# An antibody Fv against an ArnR1-like winged helix-turn-helix protein

The target, from a Candidatus Bathyarchaeota archaeon: MAFERKFQLVKAVLLKLEKKPMRWTPLLKAMIQECGSPPRLYYTLKFLEKNGFAEKILIKDKPHWNITPKGRELLKALLFDAKN

The starting antibody: VH: QVQLTESGPGLVAPSQSLSITCTVSGFSLTSDDVHWVRQPPGKGLEWLVVILASGSTSYNSALKSRLSISKDNSKSQVFLKMNSLQTDDTAMYYCARDGPLDYWGQGTTLTVSS VL: DIELTQSPATLSVTPGDSVSLSCRASQSVFDLLHWYQQKSHESPRLLIKYAKDLESGIPSRFSGSGSGTDFTLSINSVETEDFGMYFCQQEEDYPATFGGGTKLEIK

This is the structural model for those sequences.
Amino acid sequence: MAFERKFQLVKAVLLKLEKKPMRWTPLLKAMIQECGSPPRLYYTLKFLEKNGFAEKILIKDKPHWNITPKGRELLKALLFDAKN
Amino acid sequence: QVQLTESGPGLVAPSQSLSITCTVSGFSLTSDDVHWVRQPPGKGLEWLVVILASGSTSYNSALKSRLSISKDNSKSQVFLKMNSLQTDDTAMYYCARDGPLDYWGQGTTLTVSS
Amino acid sequence: DIELTQSPATLSVTPGDSVSLSCRASQSVFDLLHWYQQKSHESPRLLIKYAKDLESGIPSRFSGSGSGTDFTLSINSVETEDFGMYFCQQEEDYPATFGGGTKLEIK
Repeated sequence: MAFERKFQLVKAVLLKLEKKPMRWTPLLKAMIQECGSPPRLYYTLKFLEKNGFAEKILIKDKPHWNITPKGRELLKALLFDAKN
Repeated sequence: QVQLTESGPGLVAPSQSLSITCTVSGFSLTSDDVHWVRQPPGKGLEWLVVILASGSTSYNSALKSRLSISKDNSKSQVFLKMNSLQTDDTAMYYCARDGPLDYWGQGTTLTVSS
Repeated sequence: DIELTQSPATLSVTPGDSVSLSCRASQSVFDLLHWYQQKSHESPRLLIKYAKDLESGIPSRFSGSGSGTDFTLSINSVETEDFGMYFCQQEEDYPATFGGGTKLEIK
């Protein structure tokens, strides 16, 4: 459960970001049931950013989290594996 | 270990320009953001500018016409430039990582005086 | 620009006292508020991120509360090393403004 929770968090975050760039608070609200706490979401986002799967962008000078092309490739792989 | 180190000219005359450099180690400028913050003697902190990992920038609106920020990812350096210096630009200048600002440099003092 | 108002400007306390520092935002910053400590002649140090999340290595006597516009930093049983300046910062919107600070000093 704890280890699989980390994989589920990565997939769930990428699924939210795949739809549109998101501010921190809407993303936290969408993820709170899966992450259980703000720190878990924060460290998941830092992991994604460090590995080039997510990035911060500015839309009208407001920071948003956004999935990268590399993150979309990871998400496709994660979704394919789950089907099989 | 994460480190940030500011270097600058120390003393500059009014109307001149400032260039200060933040040299970083222990992290990549392609994965983390860098902010500049200043503090006049005996006063509070003033946020100046951020350069994001992506290279996007956002400036303090009151200073925007005088500030520019850039970076060289391969040299692990961030550059702050400020034009048209006035005596009230006298301050300690810090660079710091991310937001929340989890690592700060030791700061470099700028004095603007004739 | 979002303004942050910190109060009081100065708190004079005896070691062992418990204190609360206030930060009020001019508009909602949700939970995007961070707290920093600055001791004399030092760079600021992150204490609390996202209103309530204690930074690694910070003593548990520090805690944060609030959301929206009203935020509190609490220090349970102040120690001598806690004296100095405390700043809040919001990150809801750029410029990522700081409050004016609260000075915690020995009585």

The target site spans helices bearing Trp24, Tyr42 and Lys46, and a strand-and-loop stretch from Glu55 to Pro63. Numbering is sequential along each chain, and antibody residues are labelled heavy or light. All structures and binding effects here are computed, not measured. Each step modifies the best design so far and is compared with it.

## The rim and strand contacts

Step 1 puts aspartate in place of heavy Ser54 and isoleucine in place of light Lys49. Predicted affinity is much lower. Ser54 grazed target Glu55 and Lys56, while Lys49 lay against Tyr42. Aspartate may repel Glu55, but the variant has no reliable pose to inspect.

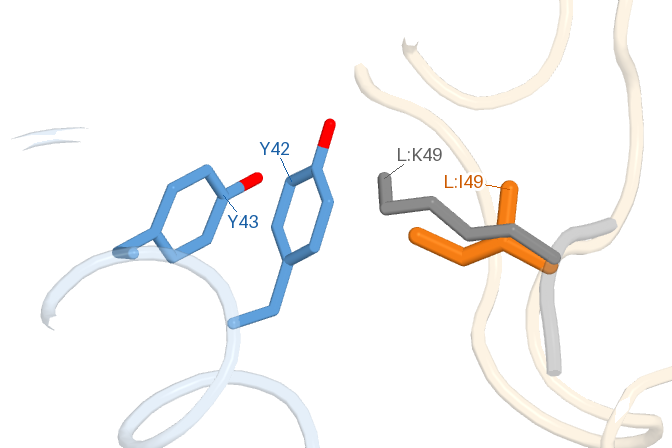
Isoleucine in place of light Lys49, overlaid on the earlier pose near target Tyr42 and Tyr43, with the old side chain gray, the new orange and the target blue. Each close-up shows one of several predicted models, with close polar atoms joined by dashes; the text counts only contacts that most of the models share.

With aspartate in place of heavy Ser31 and lysine in place of light Glu91, step 2 sharply decreases predicted affinity. The original residues met target Lys50 and, faintly, Pro63. No dependable pose emerges, though both substitutions alter charge beside a highly charged surface.

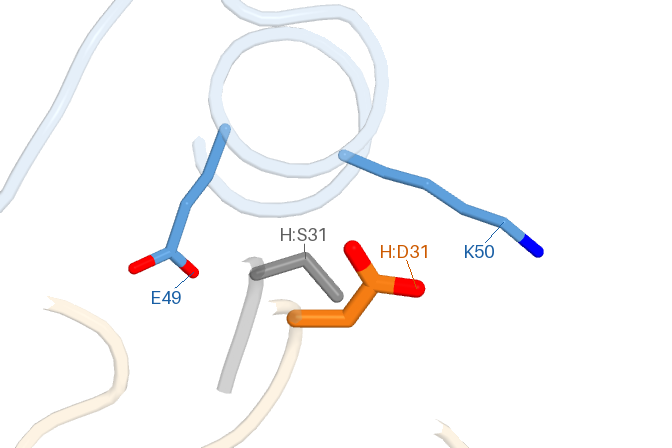
Aspartate in place of heavy Ser31, near target Glu49 and Lys50.

Step 3 tries valine in place of heavy Leu52 and tyrosine in place of light Glu91, and predicted affinity is far lower. Leu52 rested on target Lys56, Ile57 and Leu58. Shorter valine might not span that strand, but the pose is uncertain and tyrosine could also be responsible.

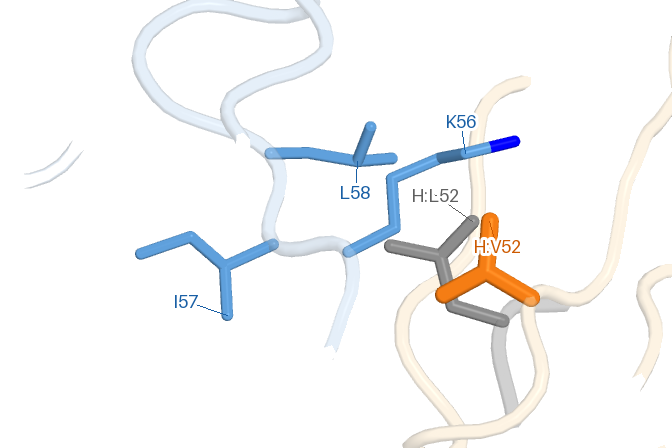
Valine in place of heavy Leu52, near target Lys56, Ile57 and Leu58.

## The helical face and its surroundings

Histidine in place of heavy Asp98, step 4, decreases predicted affinity. Aspartate formed a salt bridge with target Lys46; histidine merely leans on that lysine and hydrogen-bonds to Tyr42. The bulkier ring seems a poorer partner for the lysine's amino group.

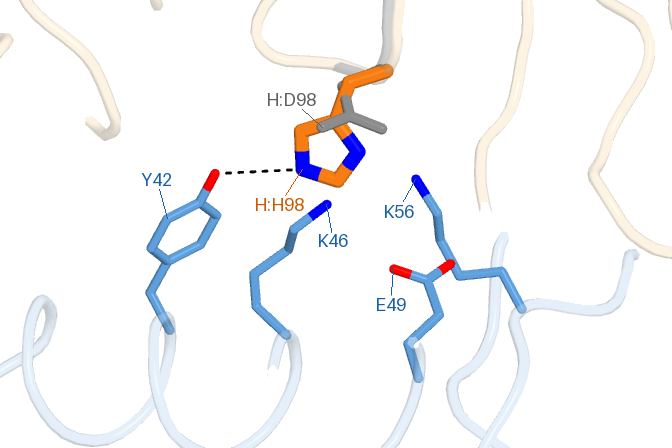
Histidine in place of heavy Asp98, near target Tyr42, Lys46, Glu49 and Lys56.

In step 5, asparagine replaces light Asp31 and valine replaces light Glu92. Predicted affinity decreases steeply. Asp31 only brushed target Leu28, whereas Glu92 held Arg23 through a backbone hydrogen bond and a salt bridge. Valine cannot form that bridge, a plausible cost, although the variant cannot be placed reliably.

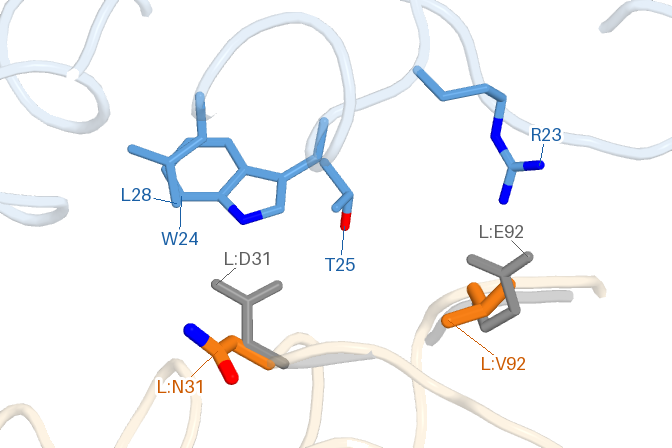
Asparagine in place of light Asp31 and valine in place of light Glu92, overlaid on the earlier pose near target Arg23, Trp24, Thr25 and Leu28.

Step 6 combines tyrosine in place of heavy Leu52 with isoleucine in place of light Asp31, giving much lower predicted affinity. The pose is again unresolved. Leucine may fit the target strand better than smaller or larger residues, but neither of its replacements comes alone.

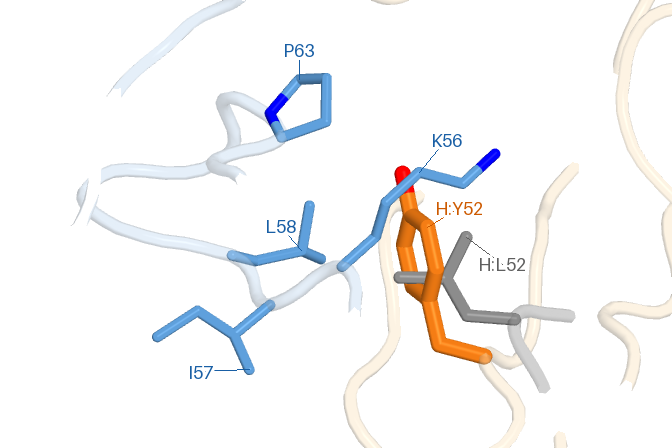
Tyrosine in place of heavy Leu52, near target Lys56, Ile57, Leu58 and Pro63.

For step 7, aspartate in place of light Tyr50, predicted affinity is far lower. The tyrosine ring lay against target Trp24 and Tyr42. No credible pose remains, probably because a small, charged side chain is ill suited to covering aromatic surfaces.

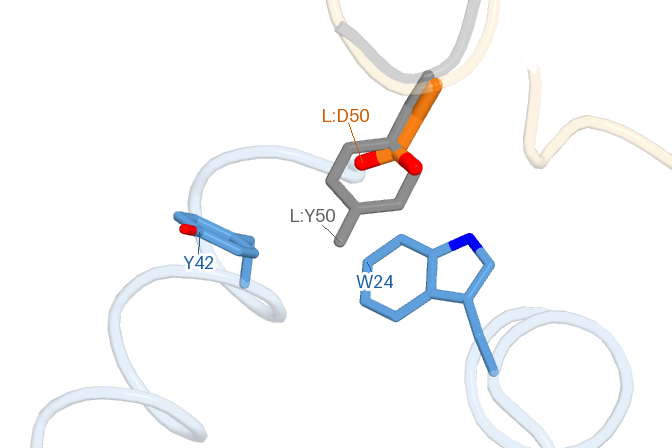
Aspartate in place of light Tyr50, near target Trp24 and Tyr42.

Leucine in place of heavy Gly99 and glycine in place of light Leu32 make up step 8, where predicted affinity decreases greatly. Gly99 skimmed target Lys56, and Leu32 covered part of Trp24. Crowding at the former or lost packing at the latter could matter; the pose is too uncertain to tell.

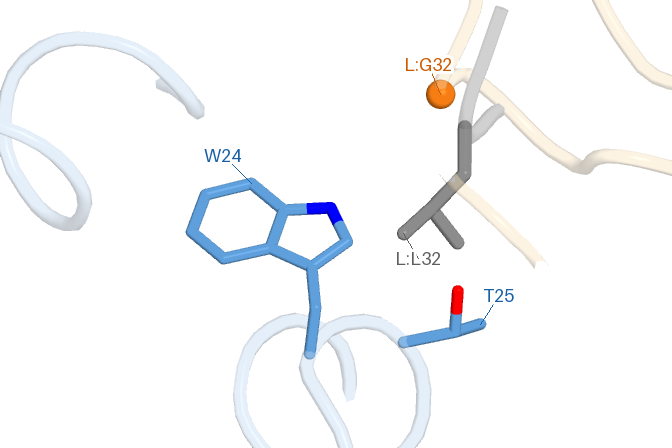
Glycine in place of light Leu32, near target Trp24 and Thr25.

Step 9, asparagine in place of heavy Pro100, leaves predicted affinity about unchanged. A glancing contact with target Tyr42 becomes a hydrogen bond, which may only repay the cost of shedding water. The starting design remains the best so far.

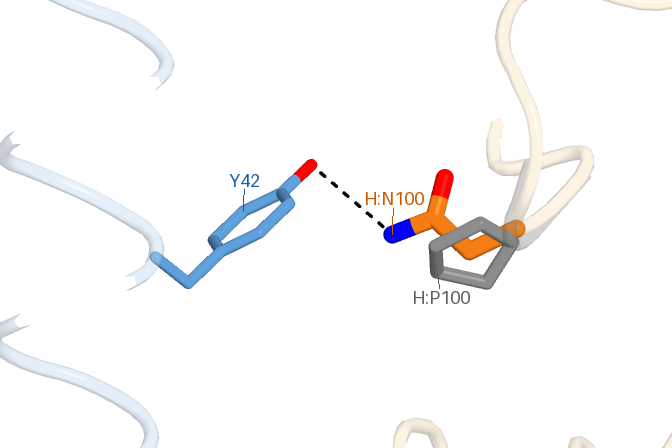
Asparagine in place of heavy Pro100, near target Tyr42.

## Heavy-chain contacts around the target's strand

Step 10 places alanine at heavy Ser31 and proline at heavy Ser58. Predicted affinity is much lower. The serines respectively touched target Lys50 and hydrogen-bonded to Asp61. Proline lacks a hydroxyl and constrains the backbone, but without a trustworthy pose the cause stays open.

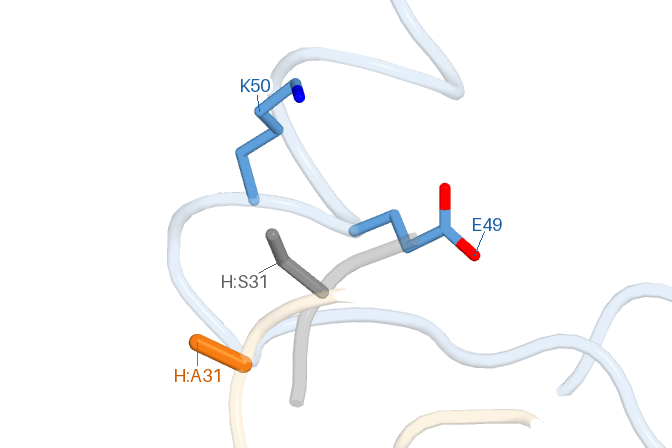
Alanine in place of heavy Ser31, near target Glu49 and Lys50.

With arginine in place of heavy Ser54 in step 11, predicted affinity increases. Where serine hardly reached the target, arginine lies along Glu55 and Ile57 and forms a salt bridge with Glu55. Light Glu92 also gains a bridge to target Lys62. Length and positive charge apparently suit this acidic edge, and this becomes the best design so far.

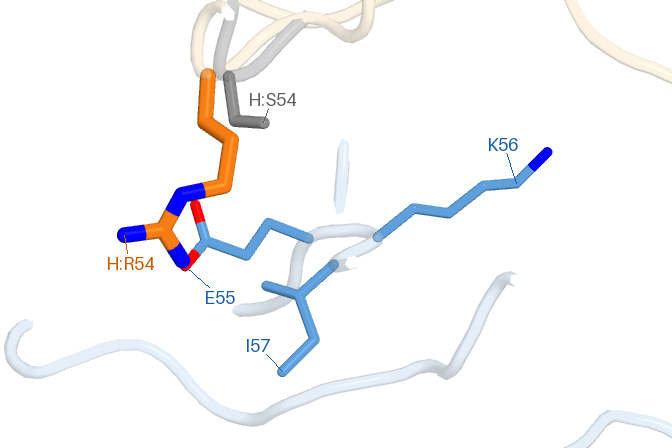
Arginine in place of heavy Ser54, near target Glu55, Lys56 and Ile57.

## The aromatic patch and neighboring lysines

Step 12 introduces phenylalanine in place of heavy Asp33 and histidine in place of light Tyr50; predicted affinity is lower. Phenylalanine removes a like-charge approach to target Glu49 but trades the Lys56 salt bridge for simple packing. Histidine still meets Trp24 and Tyr42. Heavy Arg54 and light Phe30 also lose packing, so the lost bridge is just one possible cause.

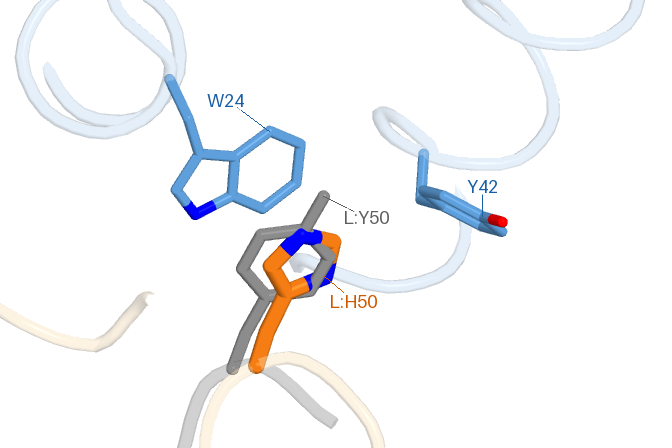
Histidine in place of light Tyr50, near target Trp24 and Tyr42.

Asparagine in place of heavy Gly99 with tyrosine in place of light Phe30, step 13, decreases predicted affinity. Position 30 still touches target Thr25. Position 99 exchanges its backbone hydrogen bond to target Lys56 for packing and hydrogen bonding with Tyr42. Heavy Asp98 switches from target Lys46 to Lys56, and light Glu92 releases Lys62, suggesting a disturbed charge network.

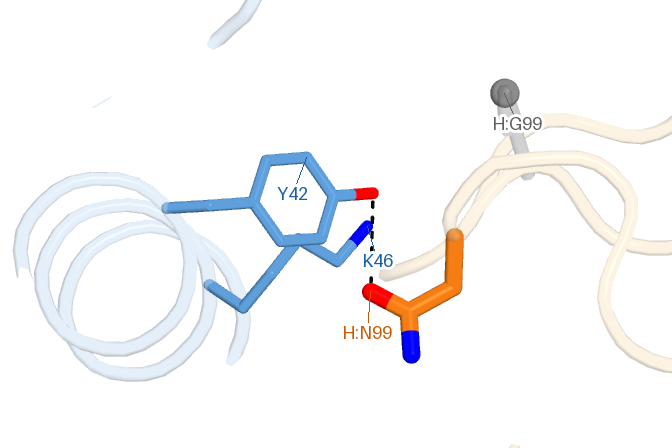
Asparagine in place of heavy Gly99, near target Tyr42 and Lys46, with the old binder overlaid on the new pose.

In step 14, tyrosine takes the place of heavy Asp98, and predicted affinity is lower. The ring settles against target Tyr42 and Lys56, abandoning the Lys46 salt bridge, while light Lys49 and Glu92 lose contacts. As with histidine, a ring seems not to compensate for the polar link to Lys46.

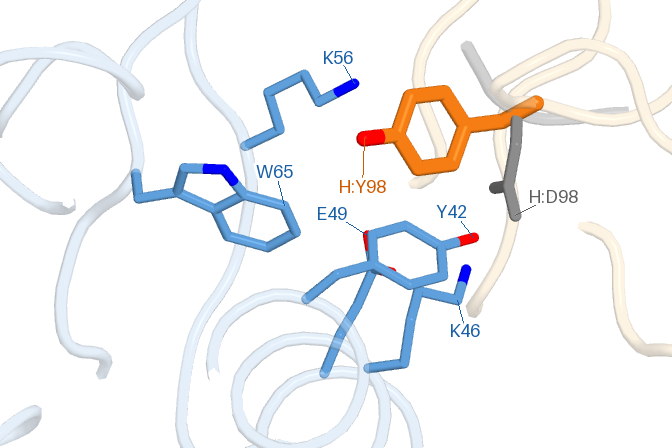
Tyrosine in place of heavy Asp98, near target Tyr42, Lys46, Glu49, Lys56 and Trp65.

Step 15 puts phenylalanine in place of both heavy Pro100 and light Tyr50. Predicted affinity is higher. Heavy Phe100 extends proline's contact with target Tyr42 to Tyr43, and light Phe50 keeps Trp24 and Tyr42 while adding Pro38 and Pro39. Heavy Ser31 and Asp98 gain hydrogen bonds to target Lys46 and Tyr42, respectively. Fuller nonpolar coverage probably helps, though the substitutions cannot be credited separately. Both are carried forward.

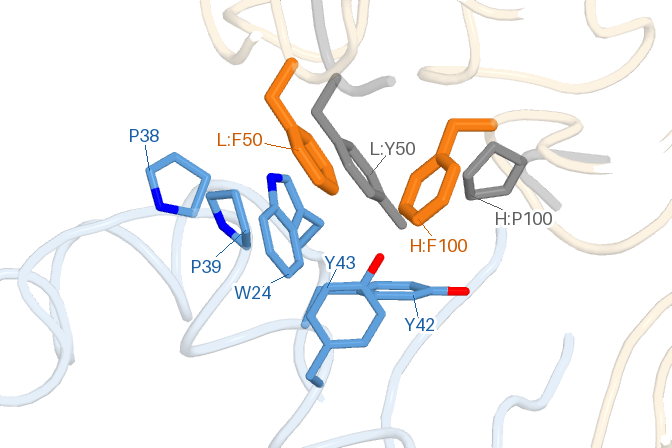
Phenylalanine in place of light Tyr50 and heavy Pro100, near target Trp24, Pro38, Pro39, Tyr42 and Tyr43.

Isoleucine replaces heavy Val34 and glycine replaces light Phe30 in step 16, and predicted affinity increases. Neither residue at heavy position 34 steadily touches the target, and glycine gives up most of the contact with target Thr25. Light Glu91 gains a salt bridge to target Lys56, perhaps through a shift in fit; the local contacts do not explain the result. Both substitutions are kept.

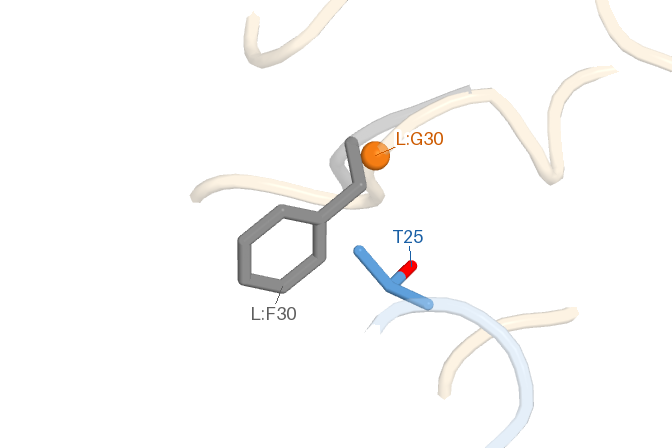
Glycine in place of light Phe30, near target Thr25.

Step 17, asparagine in place of heavy Asp98, gives essentially the same predicted affinity. A hydrogen bond to target Lys46 replaces the salt bridge and the Tyr42 hydrogen bond. Compact size and polarity may therefore matter more here than charge. Aspartate stays.

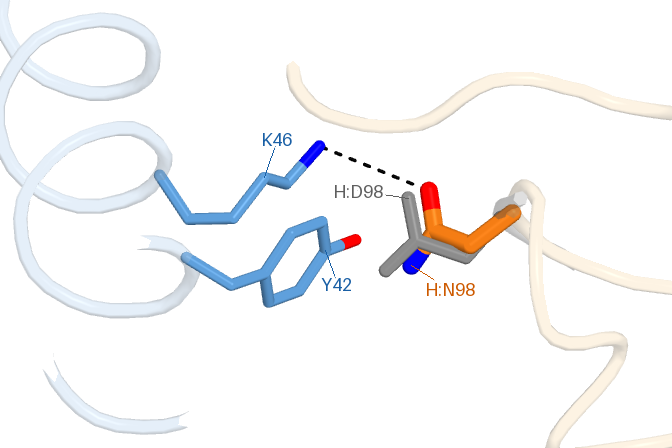
Asparagine in place of heavy Asp98, near target Tyr42 and Lys46.

## The whole interface

The best design overall comes from step 16, with heavy Ile34, Arg54 and Phe100 and light Gly30 and Phe50. Its interface is confidently modelled, and its predicted affinity is much higher than at the start.

Its sequence: VH: QVQLTESGPGLVAPSQSLSITCTVSGFSLTSDDIHWVRQPPGKGLEWLVVILARGSTSYNSALKSRLSISKDNSKSQVFLKMNSLQTDDTAMYYCARDGFLDYWGQGTTLTVSS VL: DIELTQSPATLSVTPGDSVSLSCRASQSVGDLLHWYQQKSHESPRLLIKFAKDLESGIPSRFSGSGSGTDFTLSINSVETEDFGMYFCQQEEDYPATFGGGTKLEIK

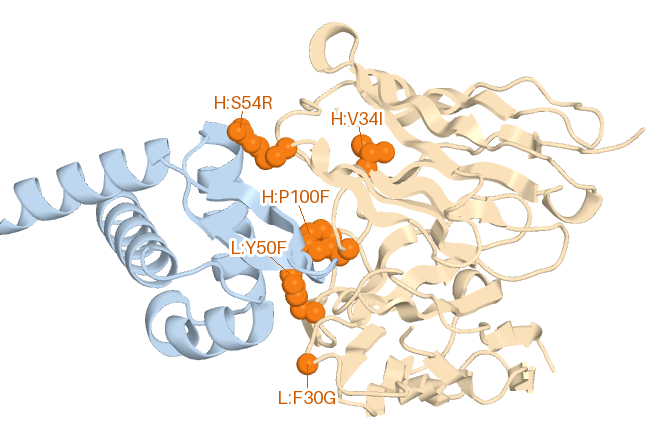
The final complex, target pale blue and antibody pale orange, with side chains that differ from the start as orange spheres.

The predictions favor nonpolar cover for the target's aromatic patch: phenylalanines at light 50 and heavy 100 over Trp24, Pro38, Pro39, Tyr42 and Tyr43, with light Leu32 alongside. Around it they favor complementary polar groups, notably arginine at heavy 54 for target Glu55 and aspartate or asparagine at heavy 98 for Lys46.

The model also retains heavy Asp33 and light Glu91 against target Lys56, light Glu92 and Asp93 against Arg23, heavy Ser58 against Asp61, and heavy Leu52 and light Tyr94 against Leu58, though no step tests these individually. The clearest predicted liabilities are aspartate at light 50 and histidine or tyrosine at heavy 98. Paired substitutions also suggest caution about enlarging heavy Gly99, resizing heavy Leu52 or removing the acids that face the target's basic residues.